Mutating a minibinder against a NIPSNAP family protein from Sphingomonadaceae

Target sequence: MIHEFRRYRIKPGMLASYLDAFERLALPSAKRHMRLLAFWTSDIGDLNHVFHLWEFEDHQHRADSYAAMRAEPQYRDEFVPLALPMVEAMHSSILTPTGFSAALPLIAGR

Starting binder: GPDIVKAFLKKFFGIDGENFEVPVESTEVSVDEVLEYLDSYSDEEIDELESFLKELKKDHPDNESLSAVIDHVLLIIIEIRHKRKKQ

In silico complex, binder last:
């Protein structure tokens, strides 16, 4: 089991529009192919950022899940052209949960 | 060709030669910088870059930093193609 922590910096003034676009145009495809554990915005520190945490069985499942989501017309043809112009920068960390992390509410309640 | 792909990998992924480890400072992908850089690429050059990146990711499945930055660039290529279809 692996996790992916994604951090996108959003252009000033576009955060609300990005969140709306994601919920309407990306989230349906994402939920069909992937497991979203949490999605946040920042209040302090990294302003104008979205952070989201995903769970995959392994690297192959991650690769297959991305390929499936990106093939969906709504994601590819509506979400990407609307939302990607709102994004300044993208970062991702692929993570292995610690042994004690499995018992914590976010992961245990999946 | 291979020269434009190598230049891209060096500029954005910090990769020079056959060592595909992405330096920490290159793990963040700037959307506008990549869009501006690739704006001068022909459709054929975009196709070459995309094919190389997909194959590189497939050949290095356990390289997490490489997979992450490739996925970000593949997403930007989707946007490039969308823009060029509308022109």
């Amino acid at each position: 089991m692996i996790h992916e922590f994604r951090r996108y910096r959003i252009k000033p003034g576009m955060l609300a529009s990005y969140l709306d676009a994601f919920e309407r145009l990306a989230l349906p495809s994402a939920k069909r192919h992937m497991r979203l554990l949490a999605f946040w915005t920042s209040d302090i520190g990294d302003l104008n950022h979205v952070f989201h945490l995903w769970e995959f069985e392994d690297h192959q499942h991650r690769a297959d899940s991305y390929a499936a989501m990106r093939a969906e017309p709504q994601y590819r043809d509506e979400f990407v052209p609307l939302a990607l112009p709102m994004v300044e920068a993208m970062h991702s960390s692929i993570l292995t949960p610690t042994g004690f992390s499995a018992a914590l509410p976010l992961i245990a309640g999946r | 060709g291979p020269d434009i792909v190598k230049a891209f990998l060096k500029k954005f992924f910090g990769i020079d030669g056959e060592n595909f480890e992405v330096p920490v400072e290159s793990t963040e992908v700037s959307v506008d910088e990549v869009l501006e850089y690739l704006d001068s690429y022909s459709d054929e050059e975009i196709d070459e870059l995309e094919s190389f990146l997909k194959e590189l990711k497939k050949d290095h499945p356990d390289n997490e930093s490489l997979s992450a930055v490739i996925d970000h660039v593949l997403l930007i290529i989707i946007e490039i193609r969308h823009k060029r279809k509308k022109q």

All structures and binding outcomes here are predictions from modeled target–binder complexes, not measurements.

1. E28I scores far below the starting design, which remains the running best. In a binder loop, E28 forms salt bridges with R7 and R9 on a target strand and rests against target A89. Isoleucine only grazes A89 and M90 and offers the arginines no countercharge, the likely reason for the drop.

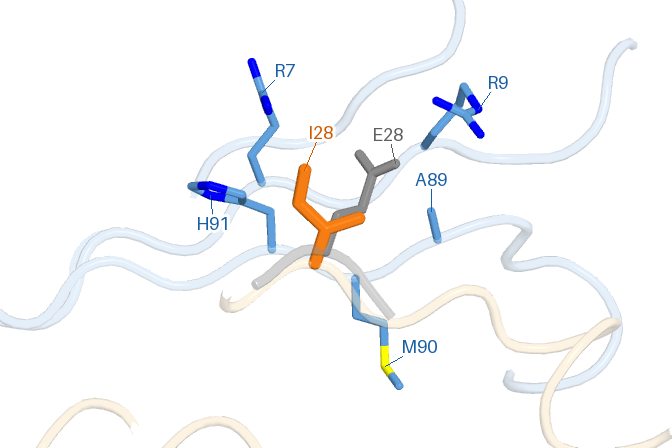
Close-up of E28I near target R7, R9 and A89, with the old side chain gray, the new one orange and target residues blue. These views use one predicted model apiece and draw its polar contacts as dashes; a bond that most other predictions lack is treated as absent in the text.

2. P61I+L75D is predicted to be advantageous and becomes the running best. The binder's loop proline hardly reaches target H59, whereas I61 packs against H59 and Q60. In binder helix 4, L75 lies against target R70, Y75, V80 and L84; aspartate trades some of that packing for a salt bridge to R70 and a hydrogen bond to Y75. This mutant alone cannot tell us which mutation helps.

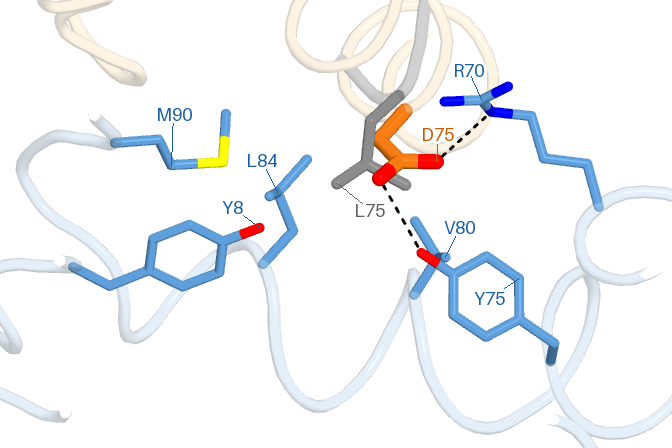
L75D with target R70, Y75, V80 and L84.

3. With V31F+E64W, predicted binding is sharply reduced. V31, in binder helix 2, nestles among target L84, V87, E88 and M90. Phenylalanine keeps the backbone hydrogen bond to E88 but packs against L84 and P85 instead, as though too large for the original spot. In helix 4, W64 retains the glutamate's contacts with target H59 and I94 and adds a hydrogen bond to H59. Either bulky ring could be responsible.

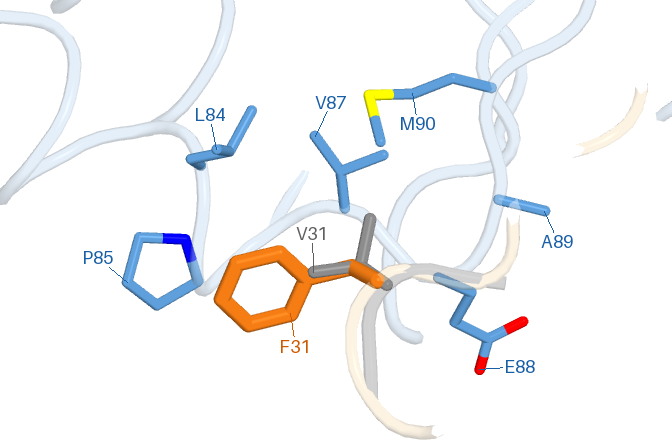
V31F with target L84, P85, V87, E88 and M90.

4. T27V is predicted to be harmful. This binder loop threonine hydrogen-bonds to H91 on a target strand. Valine has nearly the same shape and still touches H91, but it has no hydroxyl, so the missing hydrogen bond is the natural explanation.

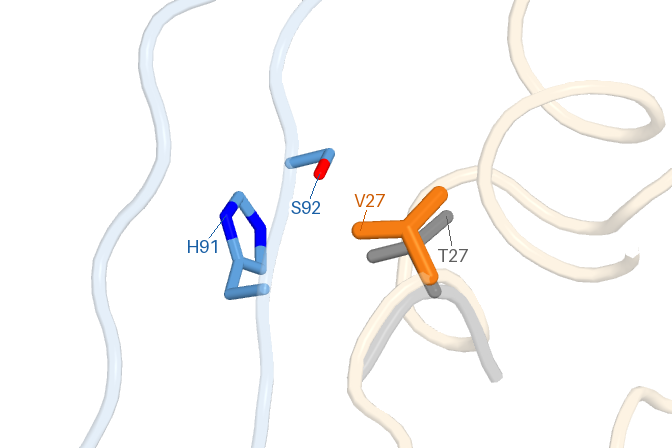
T27V beside target H91 and S92.

5. V29I+D71Y scores far below the running best. At binder loop position 29, the backbone hydrogen bond to target M90 survives. In helix 4, D71 forms salt bridges with R62 and R70 on a target helix; tyrosine packs against these arginines and Y66 but cannot balance their charge. That makes D71Y the likelier culprit, though it is not isolated here.

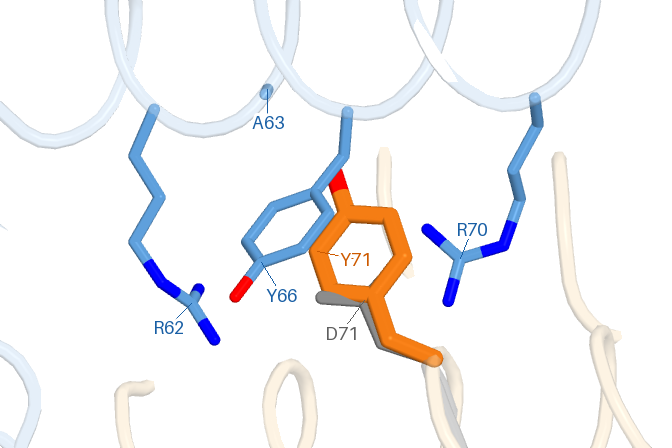
D71Y with target R62, Y66 and R70.

6. S67T leaves predicted binding essentially unchanged, and the running best keeps its serine. Either residue at this helix 4 position only brushes target R62, so the extra methyl group seems to have little to act on.

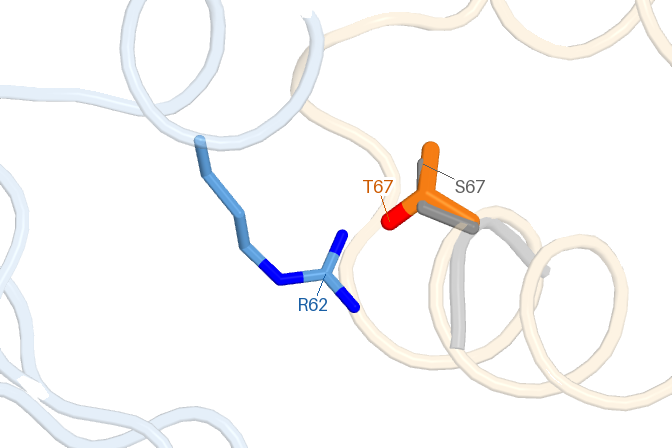
S67T near target R62.

7. V29L is predicted to be tolerated, with no gain, and is not carried forward. The binder's hydrogen bond to target M90 comes from the backbone here, so leucine supplies it just as valine does. Binder I76 loses its contact with M90 at no evident cost.

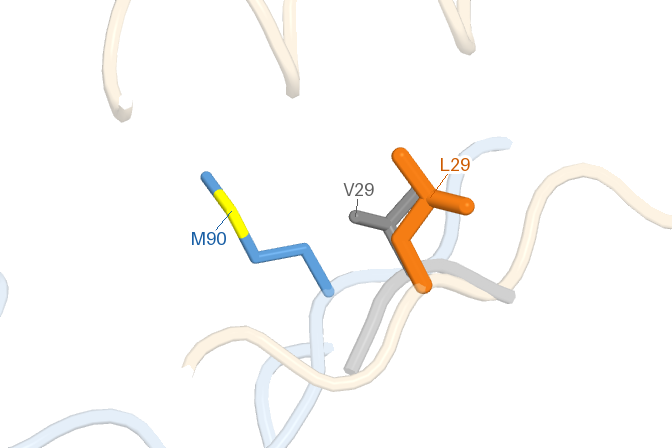
V29L beside target M90.

8. D75L scores about level with the running best, so the aspartate stays. Restoring the binder's leucine removes the salt bridge to target R70 and the hydrogen bond to target Y75, leaving packing against those residues. Apparently either way of filling the site will do. This mutant also differs from the start only by P61I, which points to that mutation as the main source of the gain in mutant 2.

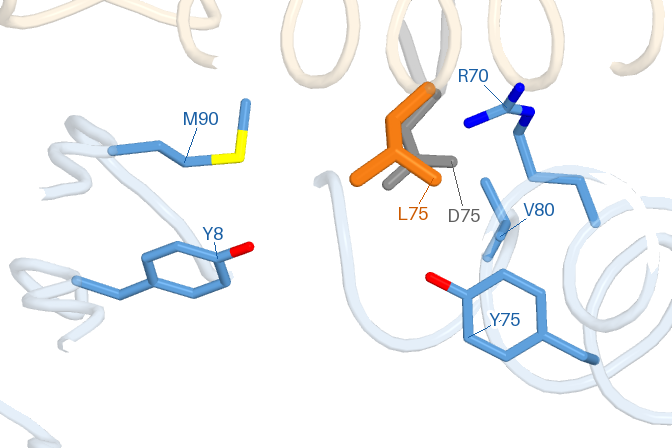
D75L with target R70, Y75 and V80.

9. T27V+H72L is predicted to be very damaging. Binder position 27 again loses its hydrogen bond to target H91, although its backbone now bonds to S92. From helix 4, H72 hydrogen-bonds to R6 and S92 on the target's strands and packs against M90 and H91; leucine keeps only the M90 contact. The drop exceeds that for T27V alone, suggesting that the histidine's polar ring matters too.

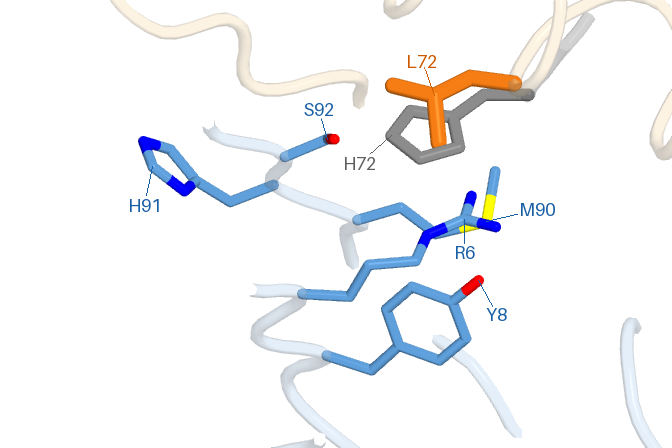
H72L with target R6, M90, H91 and S92.

10. For D75E, predicted binding is greatly reduced. Glutamate preserves the salt bridge to target R70 and the hydrogen bond and packing with target Y75, while binder D71 loses contact with target Y66. These small changes do not explain so large a drop. Since aspartate and leucine both work, the longer reach of glutamate may be the problem.

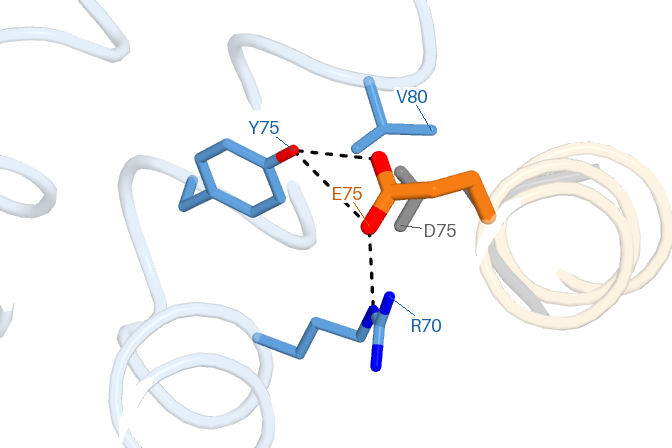
D75E with target R70, Y75 and V80.

11. I78V scores well below the running best, a large loss. In binder helix 4, I78 packs against target R70, R76 and V80. Valine, one carbon shorter, no longer reaches R70, and binder D75 stops packing against target Y75. The extra carbon probably helps keep this patch snug.

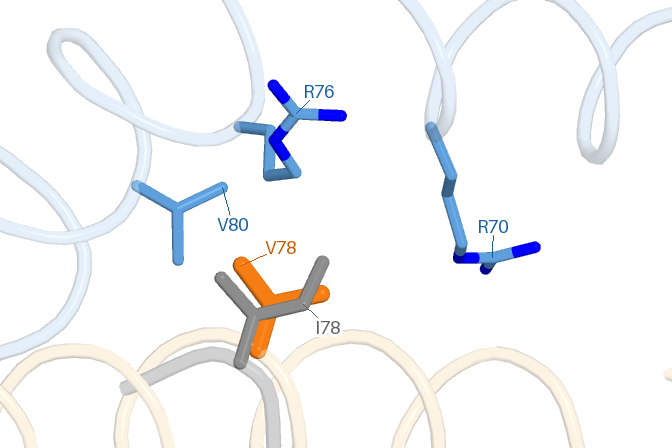
I78V with target R70, R76 and V80.

12. D71Y+E79A is predicted to be harmful. The binder's tyrosine again forfeits the salt bridges to target R62 and R70, this time packing only against R62 and Y66. Further along helix 4, alanine keeps the glutamate's contact with target L84 but falls short of P85. Both mutants carrying D71Y lose ground, which supports an acid at 71, though each includes another mutation.

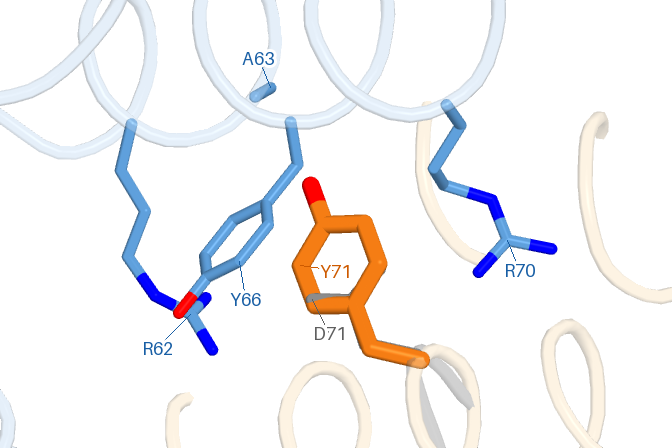
D71Y with target R62, A63, Y66 and R70.

13. D32S reduces predicted binding. D32, in binder helix 2, forms a salt bridge with K11 in a target loop, while serine makes no lasting contact with the target. Losing the charge pair is the simplest explanation.

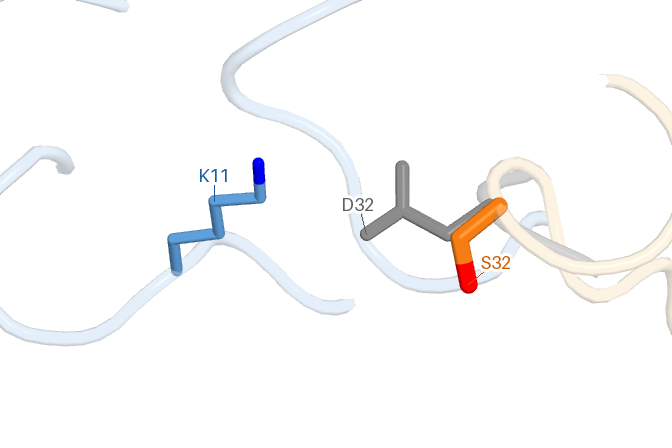
D32S near target K11.

14. V31I+A68R is predicted to be strongly damaging. Binder I31 keeps the valine's contacts with target L84, V87, E88 and M90, but binder I76 loses its hold on L84 and M90. In helix 4, A68 barely reaches target R62 and S92; arginine packs against S92 and hydrogen-bonds to its backbone. Crowding at 31 or positive charge near R62 could outweigh that new bond, and the two cannot be separated here.

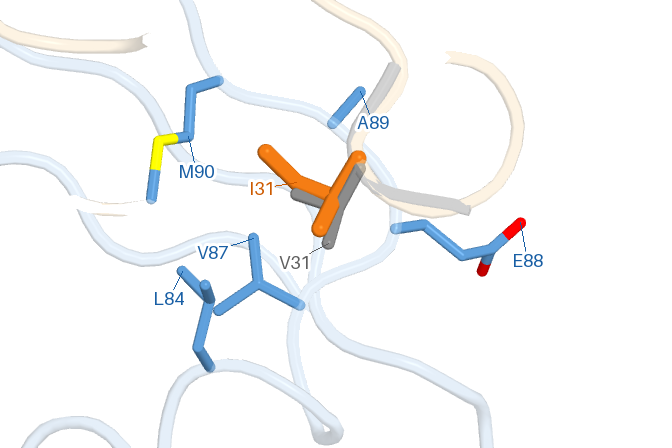
V31I with target L84, V87, E88 and M90.

15. H82M scores below the running best. Near the end of binder helix 4, histidine lies against target P81. Methionine keeps that contact and also reaches target D77, so the contacts give no clear reason for the loss.

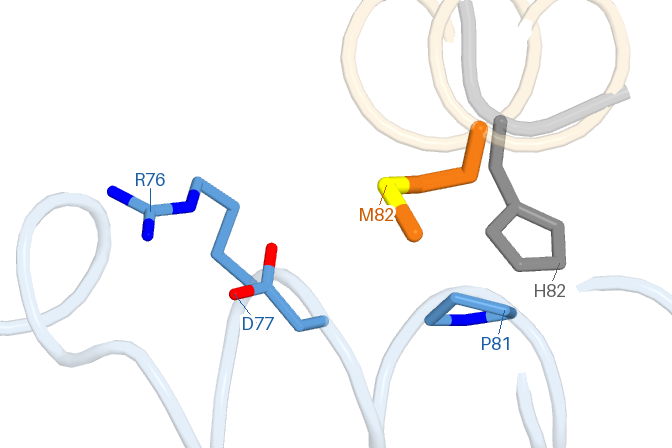
H82M with target D77 and P81.

16. S26E is predicted to be helpful and joins the running best. Neither serine nor glutamate at this binder loop position touches the target consistently, so no direct contact accounts for the gain. Longer-range attraction to the target's basic residues is one possibility.

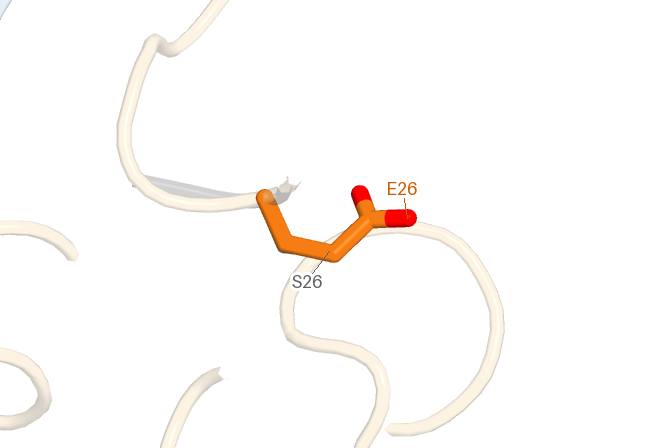
S26E, with no target residue close enough to be drawn.

17. With E79L, predicted binding is improved, and the mutation is kept. In binder helix 4, E79 lies against target L84 and P85, nonpolar residues that offer its charge no partner. Leucine retains those contacts and adds P81. The better hydrophobic match probably explains the gain, even though binder V31 loses its packing against target E88 and M90.

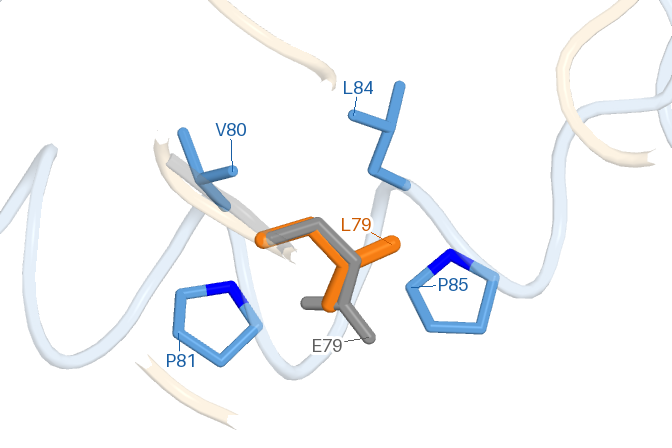
E79L with target P81, L84 and P85.

The best design overall is S26E+P61I+L75D+E79L, which scores far above the start and has a confidently predicted interface.

Final binder: GPDIVKAFLKKFFGIDGENFEVPVEETEVSVDEVLEYLDSYSDEEIDELESFLKELKKDHIDNESLSAVIDHVLDIIILIRHKRKKQ

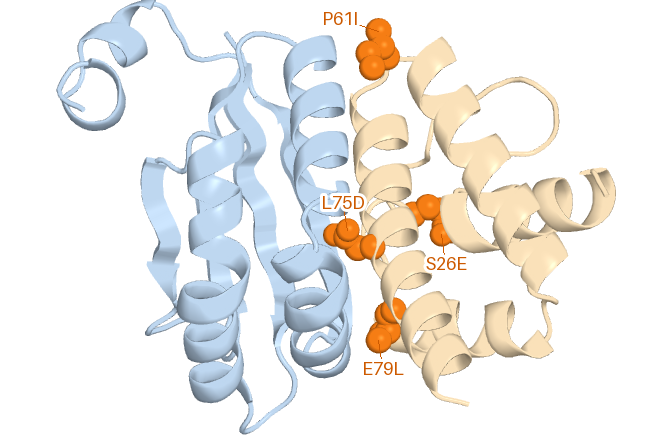
The final complex, with the target pale blue, the binder pale orange and side chains that differ from the start as orange spheres.

The predictions favor a binder that meets this target's basic residues with acids: E28 for target R9 (and R7 in earlier models), D32 for K11, and D71 for R62 and R70. Along the target's strands, they favor hydrogen-bonding side chains, with binder T27 facing H91 and binder H72 facing R6 and S92. Binder positions 29 and 31 add backbone hydrogen bonds to target M90 and E88, and 29 accepts valine or leucine.

Elsewhere the preference is for well-fitted aliphatic side chains: binder I61 on target H59, I78 against R70, R76 and V80, and L79 on P81, L84 and P85. Binder position 75 takes aspartate or leucine. Glutamate at 26 and histidine at 82 are also favored, for reasons the contacts do not reveal.

The changes to avoid, by these predictions, are removing those acids or hydrogen-bonding groups, shortening I78, and putting glutamate at 75. Larger residues at 31, 64 and 68 are also suspect, although they were tried only in pairs.